The target is a carrier domain-containing protein from Alkalilimnicola ehrlichii.

Target sequence: MYVAPRNPTEERIAALWQELLNVEKVGVYDNFFQVGGNSLIASRLLYRIHDVFEVELPLSQLFEATTVAAIAEMVEEQILREVDALSEHEAEALVD

Starting binder sequence: SIKELIKRLKKVARKELKKMFKEPIKSEEDAEKQLKEPLEKLMEAFEEILKENPDISEETKEELFKLVIQLMGIIMRTWGILYEAFKKKNQ

A model of the two together, with the target as the first chain:
């Protein structure tokens, strides 16, 4: 079942898959390794995600989260974690 | 405490980023609003903190403002990435 990208993050990641796999459409629940992906293409995808989103995802996470939807969620969560990490050291140092 | 004030500012930024992640950009007007609103809400939260806490030290004010700038940076960067996706789709 094809499910089109539902938000801008999914749209951007699906576009990366389409480019790397040379396919016209990627559904957000398509499994990367079942639609022509392999570990070499996965490494290129993670490099492109780092280049586009400024987020570093380890290759091992792609084997656990193998769809556009799952990767988009991880990218978004990593951005939120960047927010959470700000000033955390200073907050701890200032606690009485 | 400053820990709670830091947490309050982060909570505003997280909320605005989550809205940005959920909402498709439908027009150039939406894109502009999607950038401006989060930045305004973050500054409003900072100004309210200063108003509610007139006795906080200048050092604390500087640390909170530095955090606001960093949060604005993450918001602007994220918006730029999502806006590029919108532009490519509509070309």
């Amino acid at each position: 079942m094809y499910v089109a990208p539902r938000n801008p993050t999914e749209e951007r990641i699906a576009a990366l898959w389409q480019e790397l796999l040379n396919v016209e459409k990627v559904g957000v629940y398509d499994n990367f390794f079942q639609v022509g992906g392999n570990s070499l293409i996965a490494s290129r995808l993670l490099y492109r995600i780092h280049d586009v989103f400024e987020v570093e995802l380890p290759l091992s996470q792609l084997f656990e989260a193998t769809t556009v939807a799952a990767i988009a969620e991880m990218v978004e969560e990593q951005i939120l974690r960047e927010v959470d990490a700000l000033s955390e050291h200073e907050a701890e140092a200032l606690v009485d | 405490s400053i820990k709670e004030l830091i947490k309050r500012l982060k909570k505003v930024a997280r909320k605005e980023l989550k809205k940005m992640f959920k909402e498709p950009i439908k027009s150039e007007e939406d894109a502009e609003k999607q950038l401006k609103e989060p930045l305004e809400k973050l500054m409003e939260a900072f100004e309210e903190i200063l108003k509610e806490n007139p006795d906080i030290s200048e050092e604390t004010k500087e640390e909170l403002f530095k955090l606001v700038i960093q949060l604005m940076g993450i918001i602007m960067r994220t918006w730029g990435i999502l806006y590029e996706a919108f532009k490519k789709k509509n070309q």

Nothing here has been measured: every structure and every effect on binding is a computed prediction.

The first variant changes the binder's lysine 3 to arginine and methionine 20 to leucine in helix 1, and leucine 82 to asparagine in helix 3. Lys3 grazes target Ala91, Met20 has no lasting contact, and Leu82 rests on target Pro8. The predicted verdict is improved binding. Arg3 reaches target Val95, Leu20 brushes Pro8, and Asn82 stays against it. Elsewhere, binder Lys10 gains a salt bridge to target Glu88 and binder Pro24 meets Pro8, so the benefit may be spread over several small adjustments. This variant becomes the template, the design that receives further mutations.

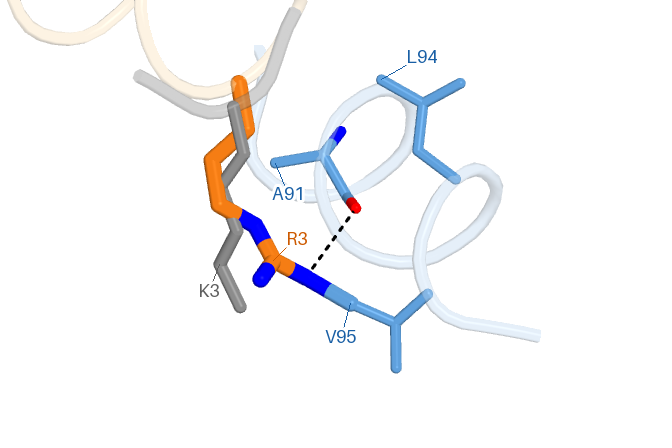
Lysine 3 to arginine beside target Ala91, Leu94 and Val95, with the old side chain gray, the new one orange and target residues blue. In every panel, a dashed line is a polar contact in that particular model; a bond that most other predictions lack is treated as absent in the text.

Next come isoleucine 6 to leucine, leucine 67 to glutamate, leucine 71 to phenylalanine and isoleucine 74 to valine. Ile6 touches target Ser87, while the other three, in helix 3, cover target Glu82, Val83 and Leu86. On a quick pass, these seem to hurt predicted binding badly. Phe71 and Val74 keep their partners and Leu6 shifts to target Glu90 and Ala91. Glu67 hydrogen-bonds to the Ser87 backbone but puts a negative charge beside greasy Leu86 and acidic Glu90, a plausible cost. Binder Lys10 also loses its hydrogen bonds to the target backbone. The template stays.

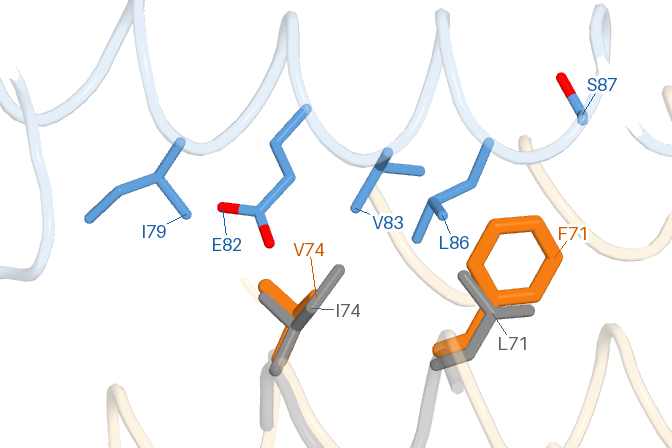
Isoleucine 74 to valine and leucine 71 to phenylalanine, with target Glu82, Val83 and Leu86.

The third variant takes lysine 22 to arginine, lysine 33 to arginine, glutamine 34 to lysine and isoleucine 81 to valine. Lys22 skims target Asn7 and Pro8, positions 33 and 34 in helix 2 make no regular contact, and Ile81 lies against target Arg12, Val52 and Phe53. The set probably improves binding in the model. Arg22 forms a salt bridge with target Glu76, and the smaller Val81 keeps the same neighbours, although binder Lys10 loses its bridge to Glu88. The new charge pair may help, but no mutation is isolated. All four enter the template.

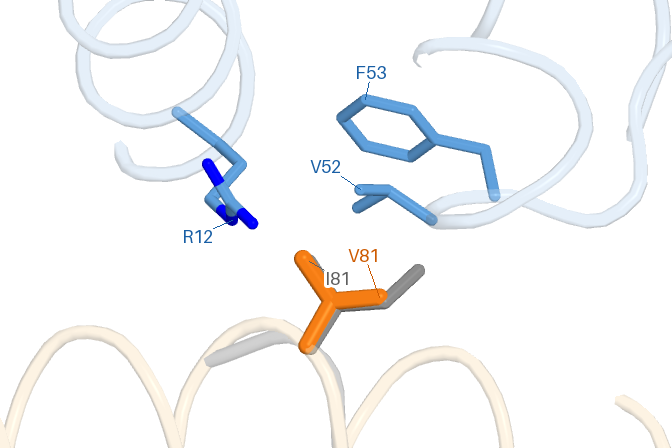
Isoleucine 81 to valine, with target Arg12, Val52 and Phe53.

Now phenylalanine 21 goes to leucine, arginine 22 to phenylalanine, leucine 67 to valine and arginine 77 to tyrosine. Phe21 lies across target Glu76, Ile79 and Leu80, Leu67 touches Leu86, Arg22 pairs with Glu76, and Arg77 pairs with Glu54 and Glu82. The computed verdict is sharply reduced binding. The binder can no longer be placed reliably, so there are no new contacts to read. Removing both arginines while shrinking two hydrophobic side chains may simply cost too much. The variant is dropped.

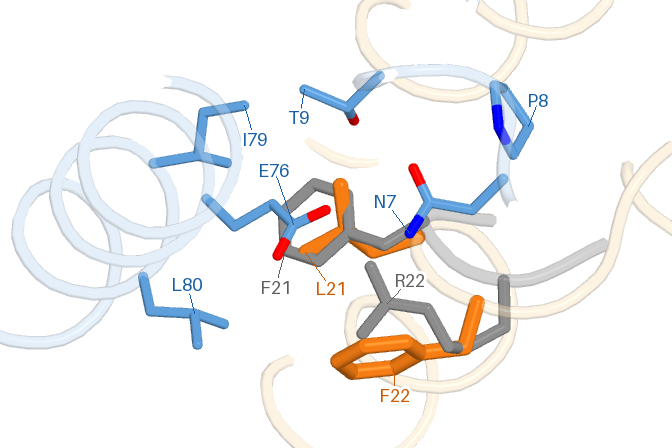
Phenylalanine 21 to leucine and arginine 22 to phenylalanine, with target Pro8, Glu76, Ile79 and Leu80.

In helix 3, glutamate 63 becomes isoleucine and glutamine 70 becomes tryptophan. Glu63 touches target Leu94 near the like-charged Glu90, and Gln70 leans on target Leu86. At first look, the pair seems to hurt modelled binding. Ile63 keeps Leu94 without the repulsion, and Trp70 spreads over Glu82, Val83 and Leu86, but binder Leu71 loses Leu86. The bulky indole may be crowding out a useful neighbour. Neither mutation is kept.

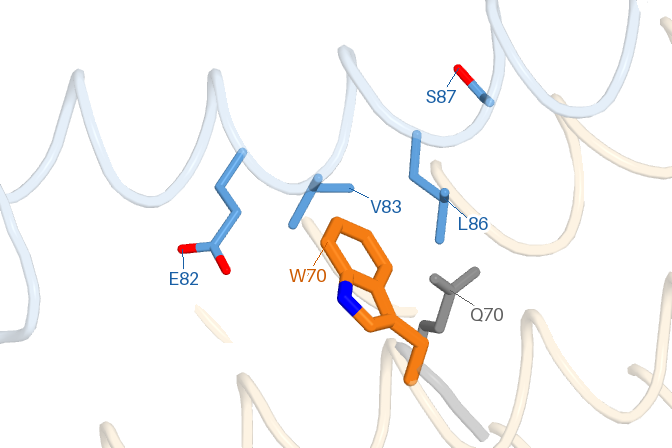
Glutamine 70 to tryptophan, with target Glu82, Val83, Leu86 and Ser87.

The sixth variant combines phenylalanine 21 to histidine, leucine 67 to tyrosine, glutamine 70 to methionine and asparagine 82 to tryptophan. Phe21 covers target Glu76, Ile79 and Leu80, Leu67 and Gln70 share Leu86, and Asn82 touches Pro8. This probably impairs binding severely, by the prediction. No trustworthy complex emerges, leaving the cause open, though a polar histidine seems a poor match for Ile79 and Leu80. The template is unchanged.

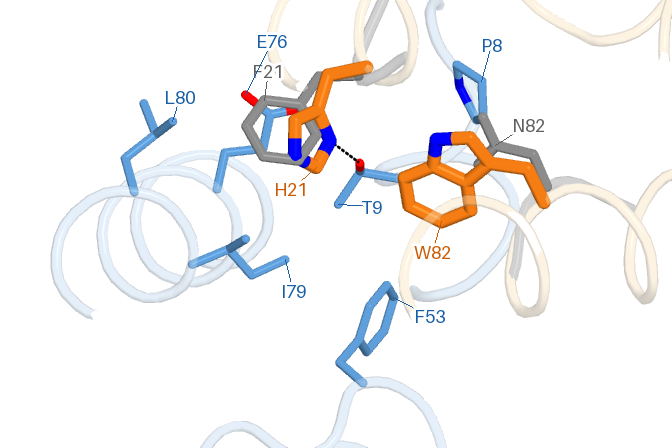
Phenylalanine 21 to histidine and asparagine 82 to tryptophan, with target Pro8, Glu76, Ile79 and Leu80.

Further along helix 3, threonine 78 goes to isoleucine and alanine 85 to leucine. Thr78 only just reaches target Ile79, and Ala85 has no consistent partner in this template. The verdict from the model is improved binding. Ile78 now sits against Ile79, and Leu85 meets target Pro8, Glu11 and Arg12. Both larger side chains appear to fill spare room, with the leucine able to use the proline ring and the aliphatic stems of the charged residues. Both join the template.

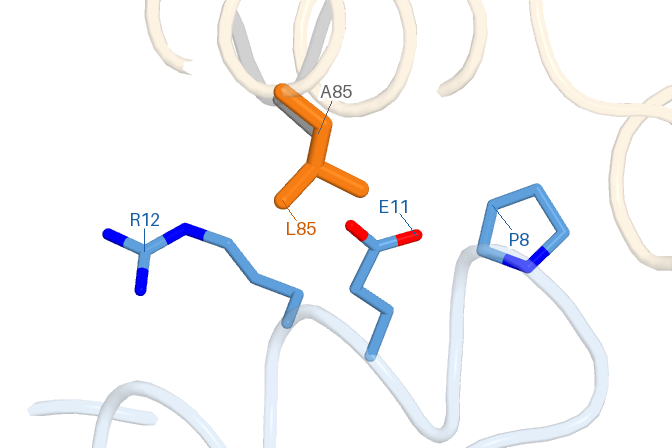
Alanine 85 to leucine, with target Pro8, Glu11 and Arg12.

The next mutations are alanine 31 to glycine, isoleucine 56 to leucine and glutamate 63 to lysine. Ala31, in helix 2, and Ile56, in a loop, stand clear of the target, while Glu63 is near target Glu90. A quick reading of the prediction suggests they are binding-neutral. Gly31 and Leu56 remain uninvolved, and Lys63 touches Glu90 without forming a salt bridge, so the original repulsion may cost little. The template stands.

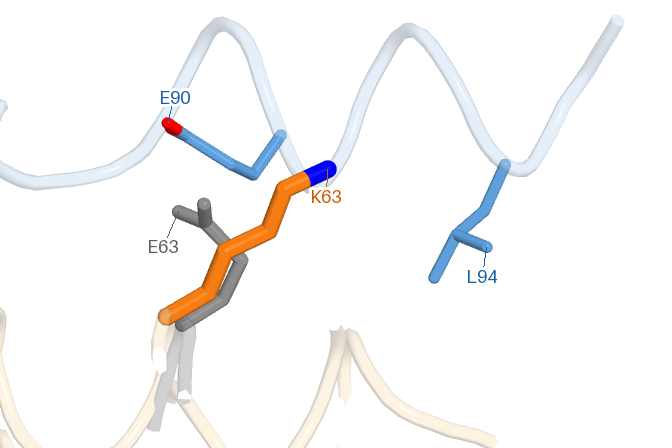
Glutamate 63 to lysine, with target Glu90 and Leu94.

Variant nine changes arginine 14 to isoleucine, phenylalanine 21 to valine and leucine 85 to lysine. Arg14 runs along target Leu80 and Val83 to a salt bridge with Asp84, Phe21 spans Glu76, Ile79 and Leu80, and Leu85 touches Pro8, Glu11 and Arg12. These probably impair computed binding heavily. Ile14 loses Asp84, Val21 retains only Glu76, and Lys85 only Glu11. Binder Lys88 and Lys89 lose their salt bridges too. The interface thins in several places at once, which likely explains the fall, and the variant is set aside.

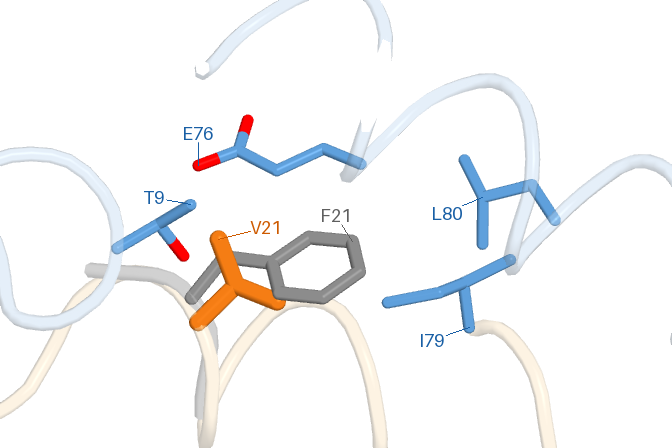
Phenylalanine 21 to valine, with target Glu76, Ile79 and Leu80.

Then come phenylalanine 21 to alanine, arginine 77 to lysine and asparagine 82 to phenylalanine. Phe21 has its usual three partners, Asn82 touches target Pro8, and Arg77 bridges target Glu54 and Glu82 while hydrogen-bonding to the Phe53 backbone. The predicted verdict is reduced binding. Ala21 loses Ile79 and Leu80, and Lys77 keeps both salt bridges but not the hydrogen bond. Phe82 adds target Thr9, apparently too little to compensate. The template stays.

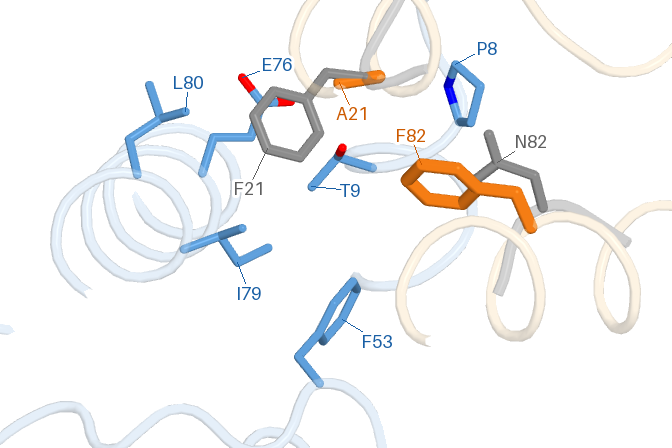
Phenylalanine 21 to alanine and asparagine 82 to phenylalanine, with target Pro8, Thr9, Glu76, Ile79 and Leu80.

Another variant pairs phenylalanine 21 to arginine with proline 24 to leucine. The phenyl ring covers target Glu76, Ile79 and Leu80, and Pro24, in the loop after helix 1, rests on target Pro8. On a quick pass, this seems to hurt predicted binding greatly. Arg21 forms a salt bridge with Glu76 but abandons Ile79 and Leu80, while Leu24 touches Pro8 and Glu11. A charge pair seems a poor trade for hydrophobic burial, though losing the proline could also loosen the loop. Neither is carried forward.

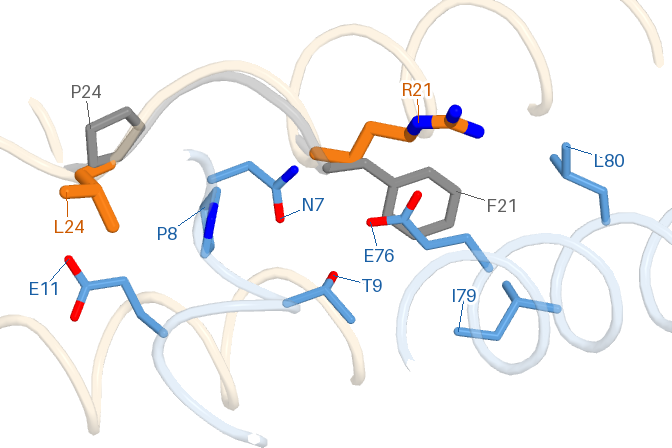
Phenylalanine 21 to arginine and proline 24 to leucine, with target Pro8, Glu11, Glu76, Ile79 and Leu80.

Next, arginine 22 goes to glutamine and threonine 60 to glutamate. Arg22 pairs with target Glu76, and Thr60 grazes target Leu94. These probably make no difference to modelled binding. Gln22 only brushes Asn7, Pro8 and Glu76, and Glu60 has no regular contact. The Arg22 salt bridge therefore looks dispensable, and a doubtful explanation for the third variant's gain. The template is retained.

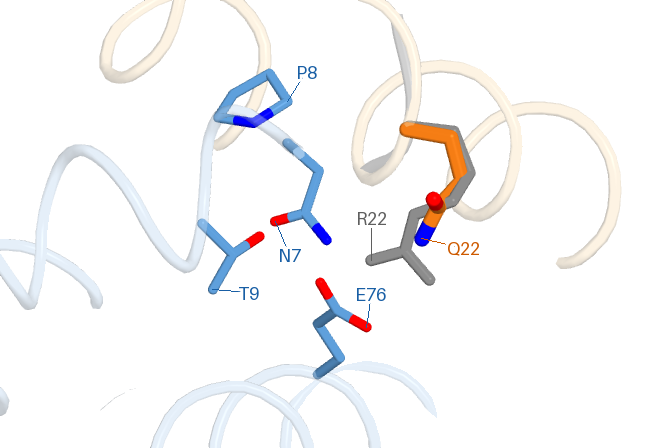
Arginine 22 to glutamine, with target Asn7, Pro8 and Glu76.

At opposite ends of helix 3, glutamate 59 becomes aspartate and lysine 89 becomes arginine. Glu59 skims target Leu94, and Lys89 pairs with target Glu11. The computed verdict is essentially unchanged binding. Asp59 loses its faint contact and Arg89 preserves the salt bridge, so either positive side chain appears to serve. The template does not change.

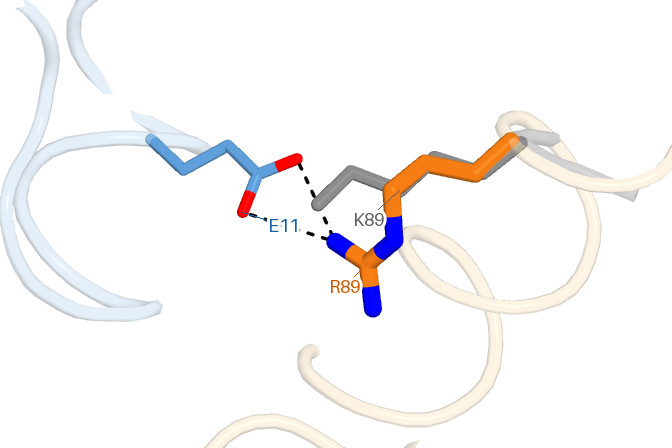
Lysine 89 to arginine, with target Glu11.

Variant fourteen takes phenylalanine 21 to asparagine and arginine 77 to asparagine. Phe21 sits on target Glu76, Ile79 and Leu80, and Arg77 engages Phe53, Glu54 and Glu82. At first look, these seem to hurt predicted binding badly. Asn21 hydrogen-bonds to target Thr9 and Glu76 but leaves the hydrophobic pair, while short, neutral Asn77 loses both salt bridges and the backbone hydrogen bond. The new polar contacts apparently cannot cover those losses, and the variant is discarded.

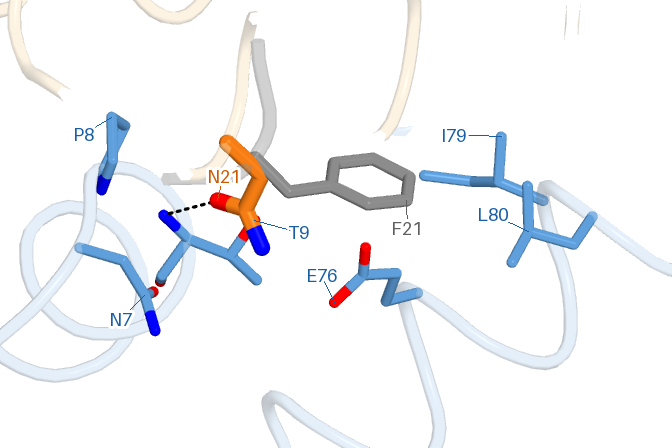
Phenylalanine 21 to asparagine, with target Asn7, Thr9, Glu76, Ile79 and Leu80.

Back in helix 3 are glutamate 63 to alanine, glycine 73 to lysine and lysine 88 to alanine. Glu63 is near target Glu90, Gly73 has no partner, and Lys88 pairs with target Glu19. The model says these probably leave binding about the same. Ala63 grazes Leu94, while Lys73 and Ala88 make no lasting contact. The lost repulsion and lost salt bridge may both be minor, or may cancel. The template holds.

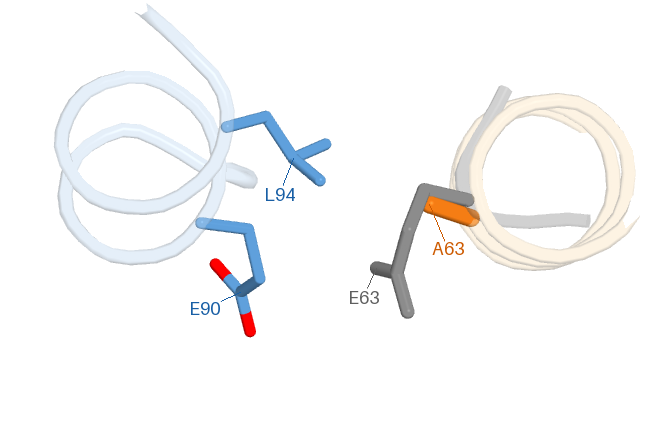
Glutamate 63 to alanine, with target Glu90 and Leu94.

Variant sixteen changes phenylalanine 21 to tryptophan, leucine 67 to tyrosine and lysine 88 to arginine. Phe21 touches target Glu76, Ile79 and Leu80, Leu67 touches Leu86, and Lys88 pairs with Glu19. The predicted verdict is greatly reduced binding. Trp21 keeps all three partners, Tyr67 adds a hydrogen bond to the target's Val83 backbone, and Arg88 keeps Glu19 but approaches the like-charged target Arg12. Meanwhile binder Ile6, Lys10 and Arg14 each lose some packing, suggesting that the larger rings displace helix 1. These mutations are not kept.

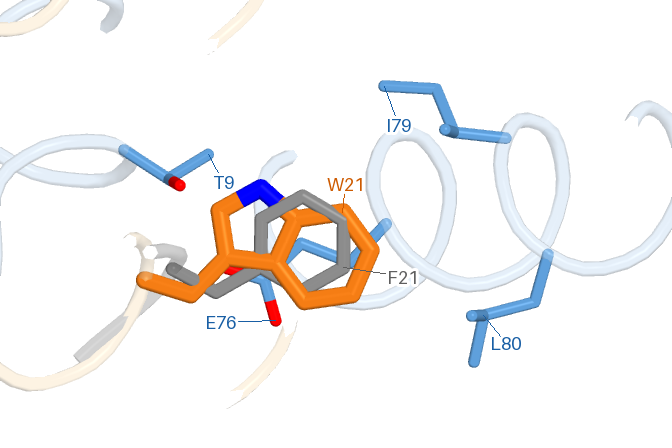
Phenylalanine 21 to tryptophan, with target Thr9, Glu76, Ile79 and Leu80.

The best design is the seventh variant, which carries the mutations of the first and third as well. It is predicted to bind far better than the start, with a confidently modelled interface.

Final binder sequence: SIRELIKRLKKVARKELKKLFREPIKSEEDAERKLKEPLEKLMEAFEEILKENPDISEETKEELFKLVIQLMGIIMRIWGVNYELFKKKNQ

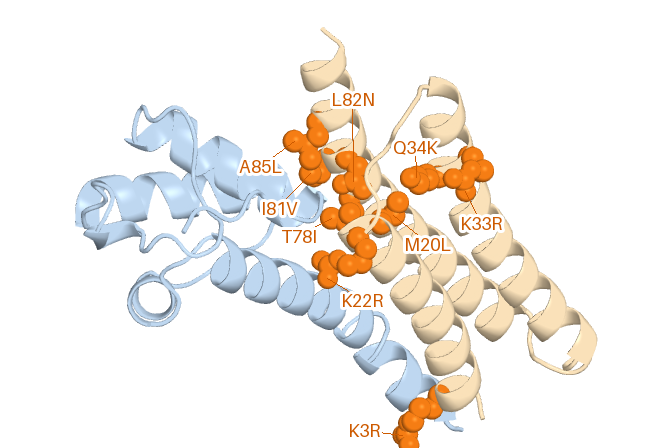
The whole final complex, with the target pale blue, the binder pale orange and side chains that differ from the start as orange spheres.

The predictions favor a binder whose helices 1 and 3 cover the target's hydrophobic stretch of Ile79, Leu80, Val83 and Leu86. That means phenylalanine at binder position 21 and medium aliphatic side chains at 17, 67, 71, 74 and 78. Every variant replacing Phe21 or Leu67 fares worse, although neither is ever changed alone. The binder's Val81 and Leu85 extend the nonpolar contact to target Phe53, Pro8 and Arg12.

Around this core, the models favor long, positive binder side chains: Lys10 at the backbone of target Asp84 and Leu86, Arg14 at Asp84, and Arg77 between Glu54 and Glu82. Binder positions 22, 63 and 88 look more forgiving, and 89 accepts lysine or arginine. The predictions argue against smaller, polar or bulkier replacements at 21, an acid at 67, large rings crowded around target Leu86, and giving up hydrophobic contact for an extra hydrogen bond or salt bridge.